Nanobody variants against a putative thioesterase from Actinomycetes

The target is a putative thioesterase from Actinomycetes: MKASLRPGLTAQLEYVVPAERTVPYLLPESEEFKALPPVLATGFLVGIVEWTCIRVLAGHLDDGEQTLGIHVDLSHEAPTPVGGLLTVQAELSNVDRRQLTFTVHAFDDAATVCRGSHRRAIIDTERFLARMSKRTAS

The starting nanobody, numbered sequentially rather than by an antibody scheme: QLQLVESGGGLVQAGGSLRLSCTASGSTLTMGWFRQGPGKEREFVAVIALDTDEQYYVDSVKGRFTISRDNAKNTLYLQMNSLKSEDTAVYYCAARVGWSSPKYYWGKGTRVTVSS

Predicted complex (target, then binder):
């Protein structure tokens, strides 16, 4: 990781909710999910939060490094309809060796939608993939 | 007390064009357009994101509407082309002034009527 990777880095993501990110689409094999109301799914909200945290890190990682999510602690406090504008904001709040902690907030034009934290681990991609190959080969 | 003043609404035939303007009384971080049609809830139309100048649109207006801003004049524009009757609404300018603040400031709106 580069020396510029320090607490206080921020990013914002504007996201217009498409129908394909609503609850009925989260697990298309589930008849239970298909029957639920078509608002932004919590599972997709988690993905949008991760994307925003990845944007915080742009230009601050060394070549050959990536991050993977390792923890989420998020509320989903209000629904966002199809076509709604979600604003997601993330701040890097802690760097502990290769573990990164983010504070996150999200809202639409009507309400606060999400609050909480997310953690990501920095990996060396080649070393990570080599370790995964040992798991599948044994 | 941020003040937002919209202008440029009017009556236009389907397939026509209008340009909306919104002037802010002070500095803003993000500005956008929402609309409310007759008997409908307010819906998002377009926004320019802080820092990146990235533009976001609701699907129903993509390719037809263009959002832009003039930072020197604190003015937001919405160029609306290929107008349809379903675009008939009161168009509201909206802005945010603070990081992490969920509060939108709203103009009084400008009426757009699209006749067939």
């Amino acid at each position: 990781m580069k020396a510029s990777l320090r607490p206080g880095l921020t990013a914002q993501l504007e996201y217009v909710v498409p129908a394909e990110r609503t609850v009925p689409y989260l697990l298309p094999e589930s008849e239970e999910f298909k029957a639920l109301p078509p608002v932004l799914a919590t599972g997709f909200l988690v993905g949008i939060v991760e994307w925003t945290c990845i944007r915080v890190l742009a230009g601050h990682l060394d070549d050959g490094e990536q991050t993977l999510g390792i923890h989420v602690d998020l509320s989903h406090e209000a629904p966002t309809p199809v076509g709604g504008l979600l604003t997601v904001q993330a701040e890097l709040s802690n760097v502990d060796r290769r573990q990164l902690t983010f504070t996150v907030h999200a809202f639409d034009d009507a309400a606060t939608v999400c609050r909480g934290s997310h953690r990501r681990a920095i990996i060396d991609t080649e070393r990570f993939l080599a370790r995964m190959s040992k798991r599948t080969a044994s | 007390q941020l003040q937002l003043v919209e202008s440029g609404g009017g009556l236009v035939q389907a397939g026509g064009s209008l340009r909306l303007s919104c002037t802010a009384s002070g500095s803003t971080l993000t500005m956008g357009w929402f609309r409310q049609g007759p008997g409908k809830e307010r819906e998002f139309v377009a926004v320019i994101a802080l820092d990146t100048d990235e533009q976001y649109y609701v699907d129903s207006v993509k390719g037809r509407f263009t959002i832009s801003r003039d930072n020197a004049k604190n003015t937001l524009y919405l160029q609306m082309n290929s107008l349809k009757s379903e675009d008939t609404a009161v168009y509201y300018c909206a802005a945010r002034v603070g990081w992490s603040s969920p509060k939108y400031y709203w103009g009084k709106g400008t009426r757009v009527t699209v006749s067939s």

All structures and effects described here come from computation, not from experiment.

Round 1 makes the swap R96K in the binder's CDR3 loop, where Arg96 hydrogen-bonds to target Gln12 and rests against target Phe107. According to the prediction, R96K makes the binder worse at holding the target, so the starting design remains the parent, the best design so far. The variant has no reliable modelled pose. Lysine keeps the charge, which suggests that arginine's flat, hydrogen-bonding guanidinium group matters.

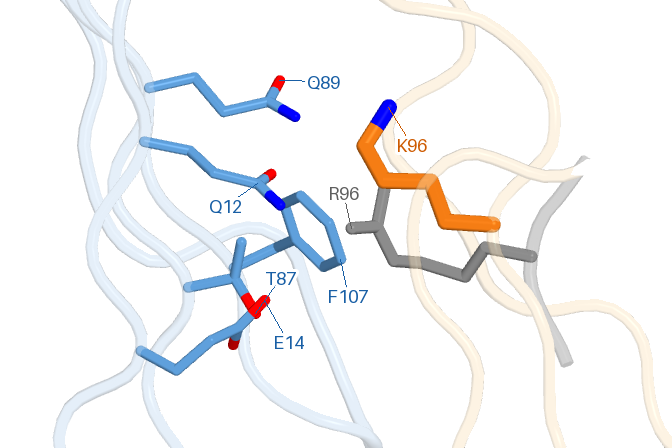
R96K, with the old side chain in gray, the new one in orange, and target Gln12, Glu14, Thr87, Gln89 and Phe107 in blue. In every panel, a dashed line is a polar contact in that particular model; only those that persist from model to model count as bonds in the text.

Round 2 tries V47I just before CDR2, where the binder's Val47 sits against target Leu85. With this swap, predicted binding suffers greatly, and valine stays. The variant cannot be placed on the target with confidence, perhaps because this hydrophobic contact has no room for an extra carbon.

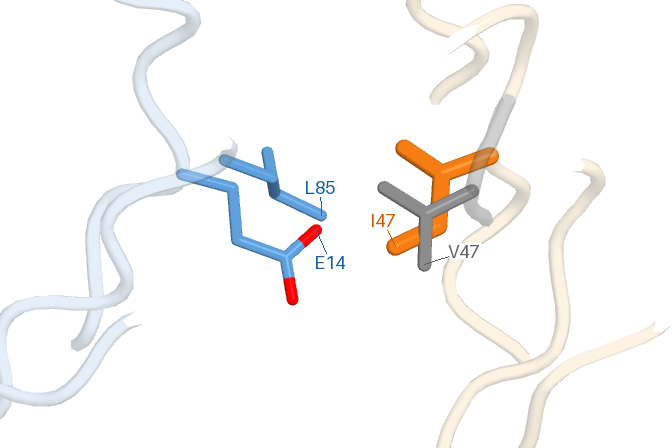
V47I beside target Glu14 and Leu85.

Round 3 makes L29Y in CDR1, where Leu29 has no consistent contact with the target. Compared with the parent, L29Y produces tighter predicted binding and is carried forward. Tyr29 only grazes target Gln12. Its longer reach may help, but so light a contact does not fully explain the gain.

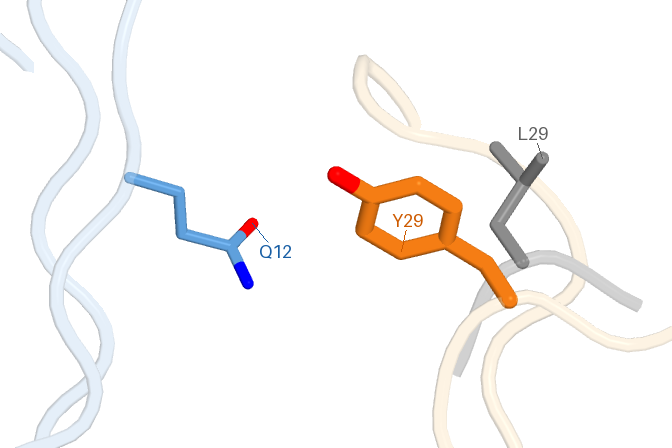
L29Y beside target Gln12.

Round 4 brings A49N to CDR2, replacing an alanine that makes no lasting contact with the target. The prediction is that A49N makes the binder better at holding the target, and this variant becomes the parent. Asn49 just brushes target Gln12. An amide plausibly suits this polar stretch of strand better than a methyl group, although no hydrogen bond appears in this model.

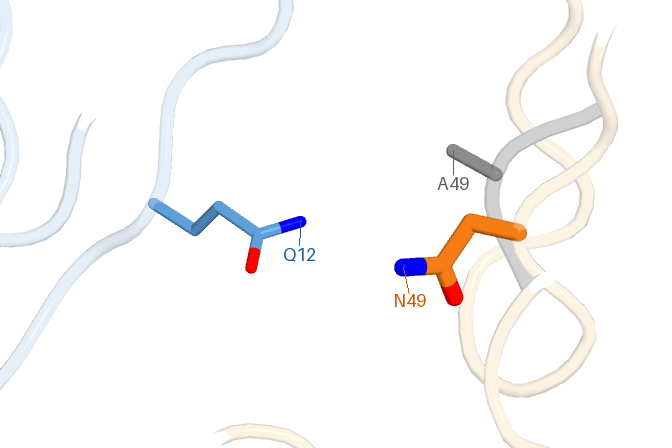
A49N with target Gln12.

Round 5 reverses a charge with E54K. The binder's Glu54 forms a salt bridge with Arg55, on a target helix, in the starting design, but hardly reaches it in the current parent. With the reversal, computed binding improves, and the swap is kept. Lys54 lies near the like charge of target Arg55, which would ordinarily be unfavorable. Elsewhere, however, binder Asn49 gains a hydrogen bond to target Glu14, so the benefit may be indirect.

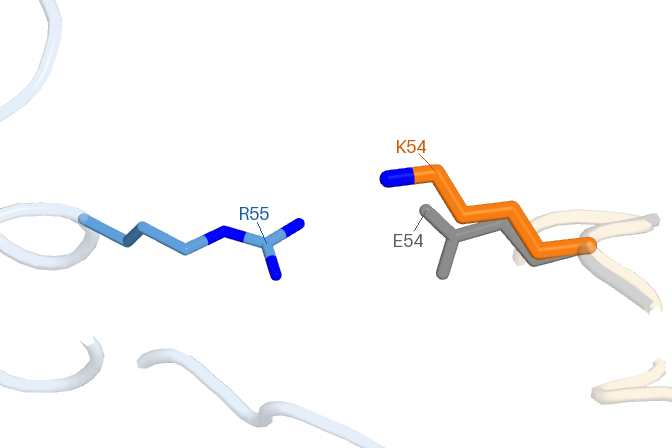
E54K beside target Arg55.

Round 6 tests S100W in CDR3, on a parent that now carries L29Y, A49N and E54K. Its Ser100 has no regular partner on the target. Against that parent, S100W produces looser predicted binding and is dropped. Trp100 lies against target Gln89, Ala90, Glu91 and His105, with a backbone hydrogen bond to His105, while binder Pro102 loses its own contact with that histidine. The bulky ring may displace packing that is worth more than what it adds.

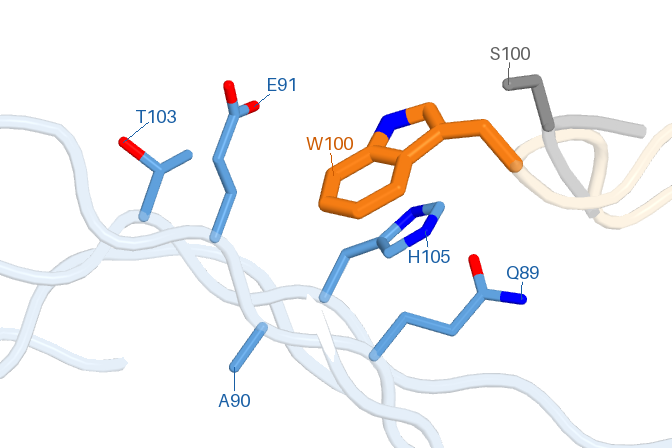
S100W among target Gln89, Ala90, Glu91, Thr103 and His105.

Round 7 makes Y104H near the end of CDR3, where Tyr104 lies against the target's strand residue Phe107 and loop residue Asp109. According to the prediction, Y104H leaves the binder far worse at holding the target, and the parent stands. No dependable pose emerges. Histidine's smaller, more polar ring probably cannot cover the surface that tyrosine does.

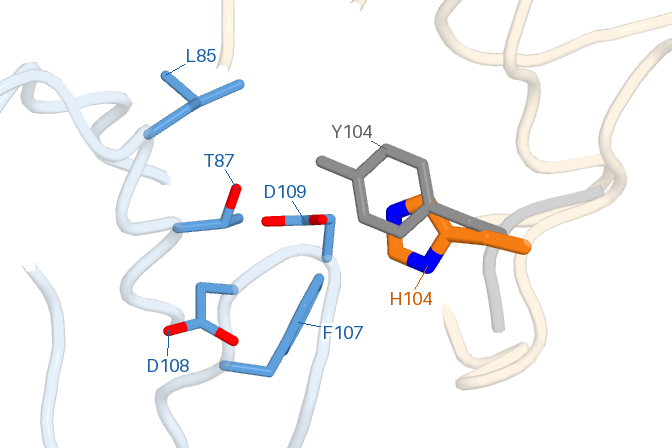
Y104H laid onto the parent's pose, near target Phe107, Asp108 and Asp109.

Round 8 tries R96H. In the current parent, the binder's Arg96 contacts only target Phe107. Modelled binding suffers badly with this swap, so arginine is retained. His96 still meets Phe107 and hydrogen-bonds to target Gln12. Binder Thr30 gains hydrogen bonds to target Gln12 and Glu14, and binder Arg42 gains one to the backbone of target Asp109, while binder Val58 leaves target Gly83. These contacts do not readily explain so large a loss, though with round 1 the result suggests a need for arginine itself.

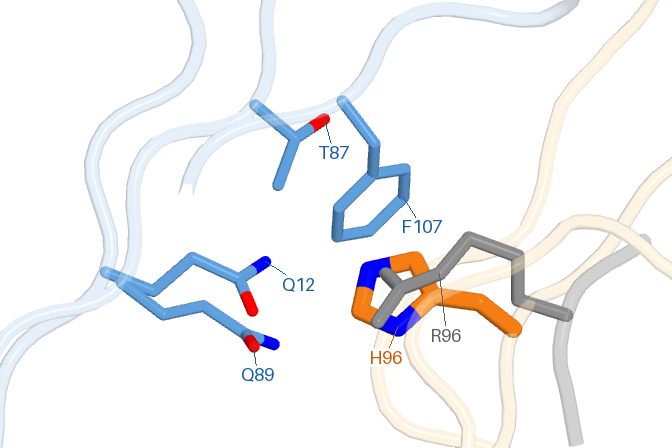
R96H with target Gln12, Thr87, Gln89 and Phe107.

Round 9 makes Y104R, replacing the binder tyrosine that spans target Phe107 and Asp109. Relative to the parent, Y104R produces much looser predicted binding and is not kept. Arg104 hydrogen-bonds to the backbone of target Asp108 and touches Asp109, but no longer meets Phe107. Target Asp109 also loses its salt bridge with binder Arg42 and its contact with binder Trp106. A positive charge might seem suited to this acidic loop, yet it appears to disrupt the arrangement already there.

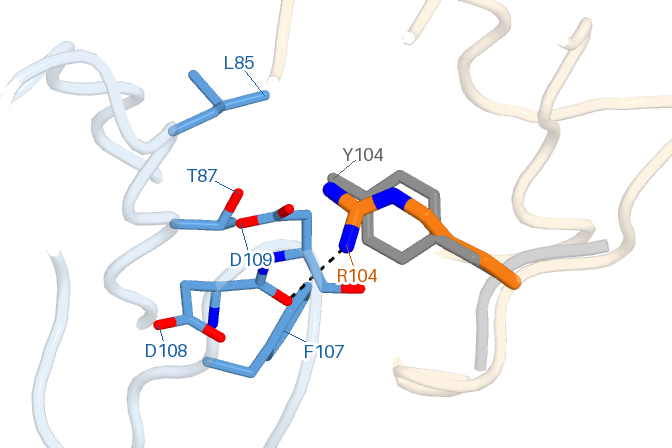
Y104R beside target Phe107, Asp108 and Asp109.

Round 10 tests N49S, at the binder asparagine that hydrogen-bonds to target Glu14. By the prediction, N49S makes the binder far worse at holding the target, so Asn49 stays. Ser49 finds no stable contact, probably because it is too short, and the binder seems to shift. Its Val47 and Val58 come away from target Leu85 and Gly83, respectively. Meanwhile its Phe34 meets target Leu85, its Tyr56 meets target Tyr15, and its Phe44 forms a backbone-to-backbone hydrogen bond with target Gly83.

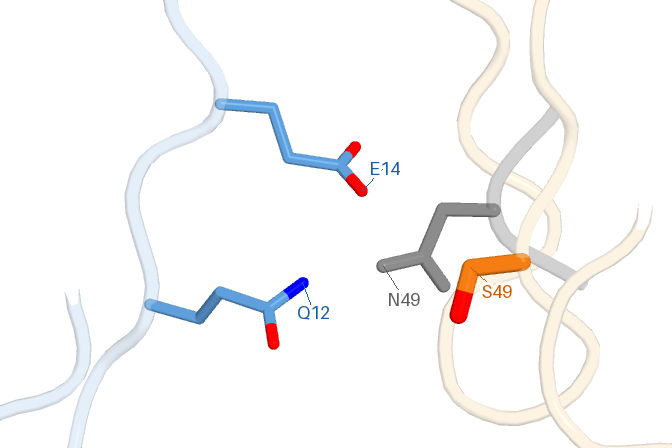
N49S with target Gln12 and Glu14.

Round 11 makes Y104K, putting a flexible, positively charged chain where the binder's ring meets target Phe107 and Asp109. In this case predicted binding suffers severely, and the parent is unchanged. The variant's placement is uncertain. As with arginine, charge seems unable to stand in for the ring's packing.

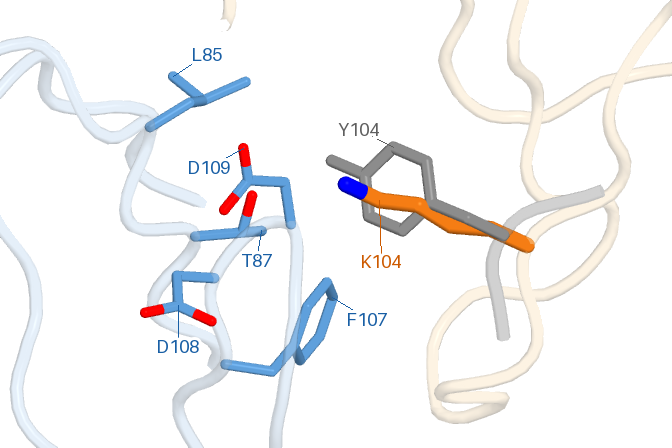
Y104K near target Phe107, Asp108 and Asp109.

Round 12 puts a negative charge at the same contact with target Phe107 and Asp109, through Y104D. Compared with the parent, the swap produces far looser computed binding and is set aside. The model settles on no trustworthy pose. Aspartate lacks tyrosine's broad surface and may also be repelled by target Asp108 and Asp109.

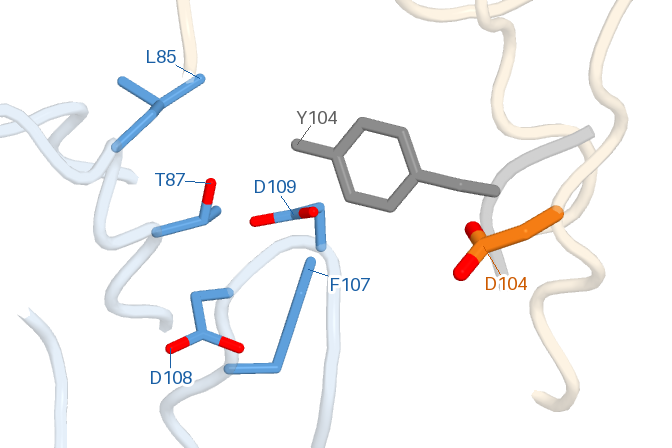
Y104D overlaid on the parent's pose, with target Phe107, Asp108 and Asp109.

Round 13 tries Y104N, a small neutral amide in place of the ring that covers target Phe107 and Asp109. The swap is predicted to make the binder much worse at holding the target, and tyrosine remains. The bound arrangement is again unresolved. Since asparagine is uncharged, charge alone is unlikely to explain the losses at this position.

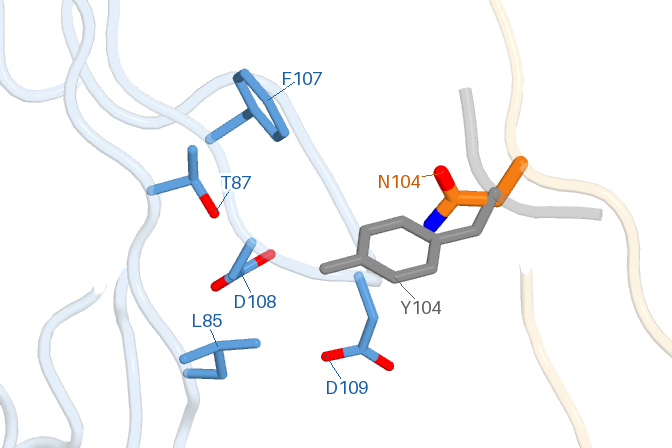
Y104N placed on the parent's pose, beside target Phe107, Asp108 and Asp109.

Round 14 makes W99T in CDR3. The binder's Trp99 lies across the target's strand residues Thr10, Ala11, Gln12 and Gln89, with a backbone hydrogen bond to Gln89. With W99T, expected binding suffers heavily, and the swap is discarded. No convincing pose is found. Threonine is probably too small to bridge the strands as the indole ring does.

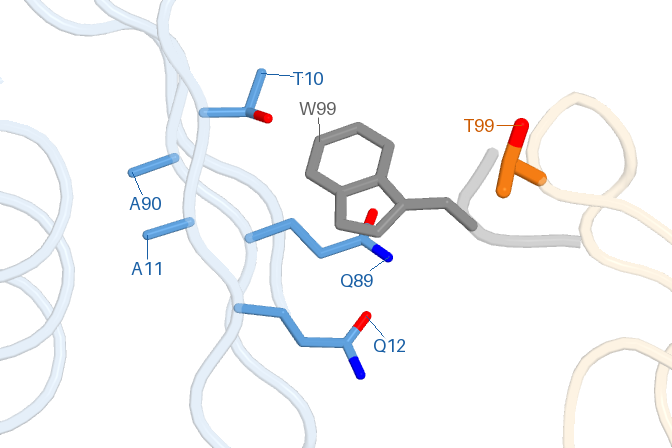
W99T laid onto the parent's pose, with target Thr10, Ala11, Gln12, Gln89 and Ala90.

Round 15 tests Y104I, offering target Phe107 and Asp109 a branched hydrophobic side chain in place of the binder's tyrosine. Set against the parent, Y104I produces much looser predicted binding and is not carried forward. The variant cannot be positioned reliably. Hydrophobicity alone appears insufficient, which points to tyrosine's size and flat shape, and possibly its hydroxyl.

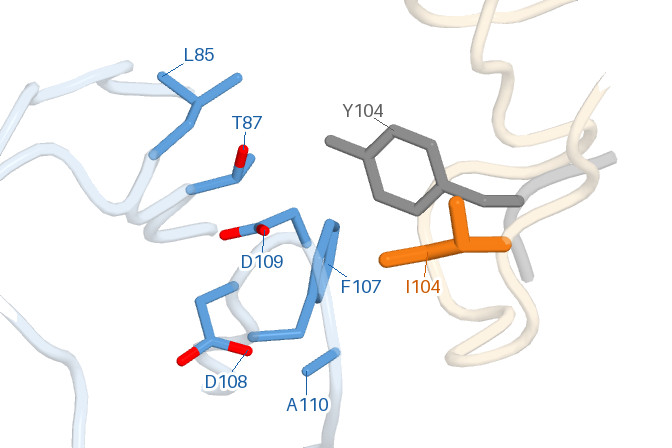
Y104I near target Phe107, Asp108, Asp109 and Ala110.

Round 16 makes W99P, at the binder tryptophan that covers target Thr10, Ala11, Gln12 and Gln89. According to the prediction, W99P makes the binder far worse at holding the target, and the parent stays. Pro99 keeps a backbone hydrogen bond to target Gln89 but none of the packing. Binder Val47, Asn49 and Val58 lose their contacts, while binder Phe34, Glu41 and Glu43 meet target Leu85, Pro81 and Gly83, respectively. As with threonine, the missing indole is the likely cause, and proline may also reshape the loop.

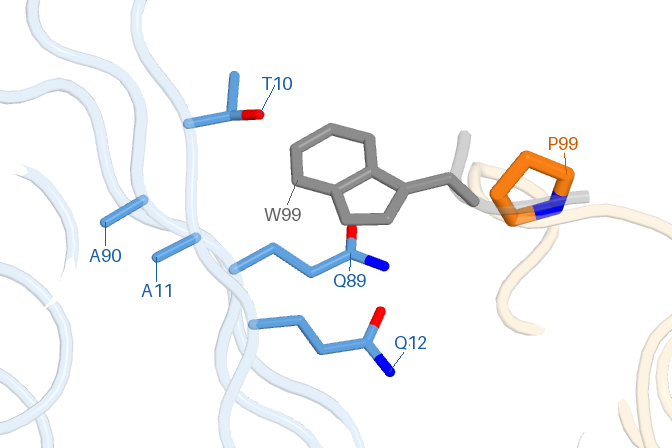
W99P among target Thr10, Ala11, Gln12, Gln89 and Ala90.

The best design of the series carries L29Y, A49N and E54K. It is predicted to bind far better than the start, and its interface is modelled with confidence.

Its sequence is: QLQLVESGGGLVQAGGSLRLSCTASGSTYTMGWFRQGPGKEREFVAVINLDTDKQYYVDSVKGRFTISRDNAKNTLYLQMNSLKSEDTAVYYCAARVGWSSPKYYWGKGTRVTVSS

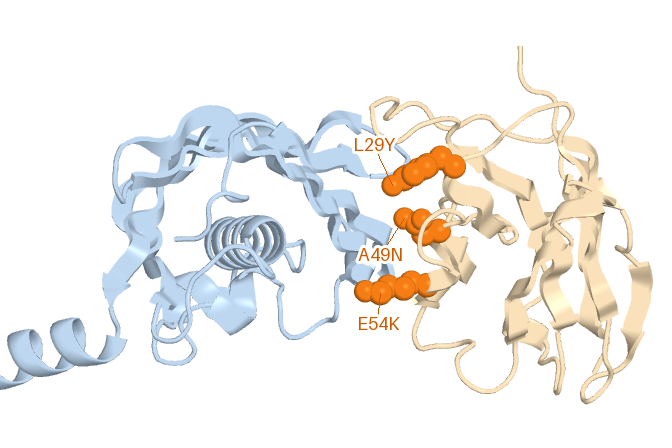
The whole final complex, with the target in pale blue, the binder in pale orange and the side chains that differ from the start as orange spheres.

Against this target, the predictions favor large aromatic side chains in the binder's CDR3: tryptophan at 99, over target Thr10 to Gln12 and Gln89, and tyrosine at 104, over target Phe107 and Asp109. They prefer arginine to lysine or histidine at binder position 96, also against Phe107, and valine to isoleucine at 47, against target Leu85. At binder position 49 they favor asparagine, whose amide reaches target Glu14, over alanine or serine. Binder Tyr29 and Lys54 are favored too, for less evident reasons.

The rest of the modelled interface is untested by swaps. Binder Phe34, Arg42 and Trp106 surround target Asp109, and binder Pro102 meets target His105 and Phe107. Binder Phe44, Tyr56 and Val58 cover the strand surface at target Glu14, Val16, Gly83 and Leu85.

The predictions argue against shrinking the binder's Trp99, trading its Tyr104 for a smaller or charged residue, and adding bulk at its positions 47 or 100. They also argue against accepting a swap for its new contacts alone, since several variants that gain contacts give up established ones and rank lower.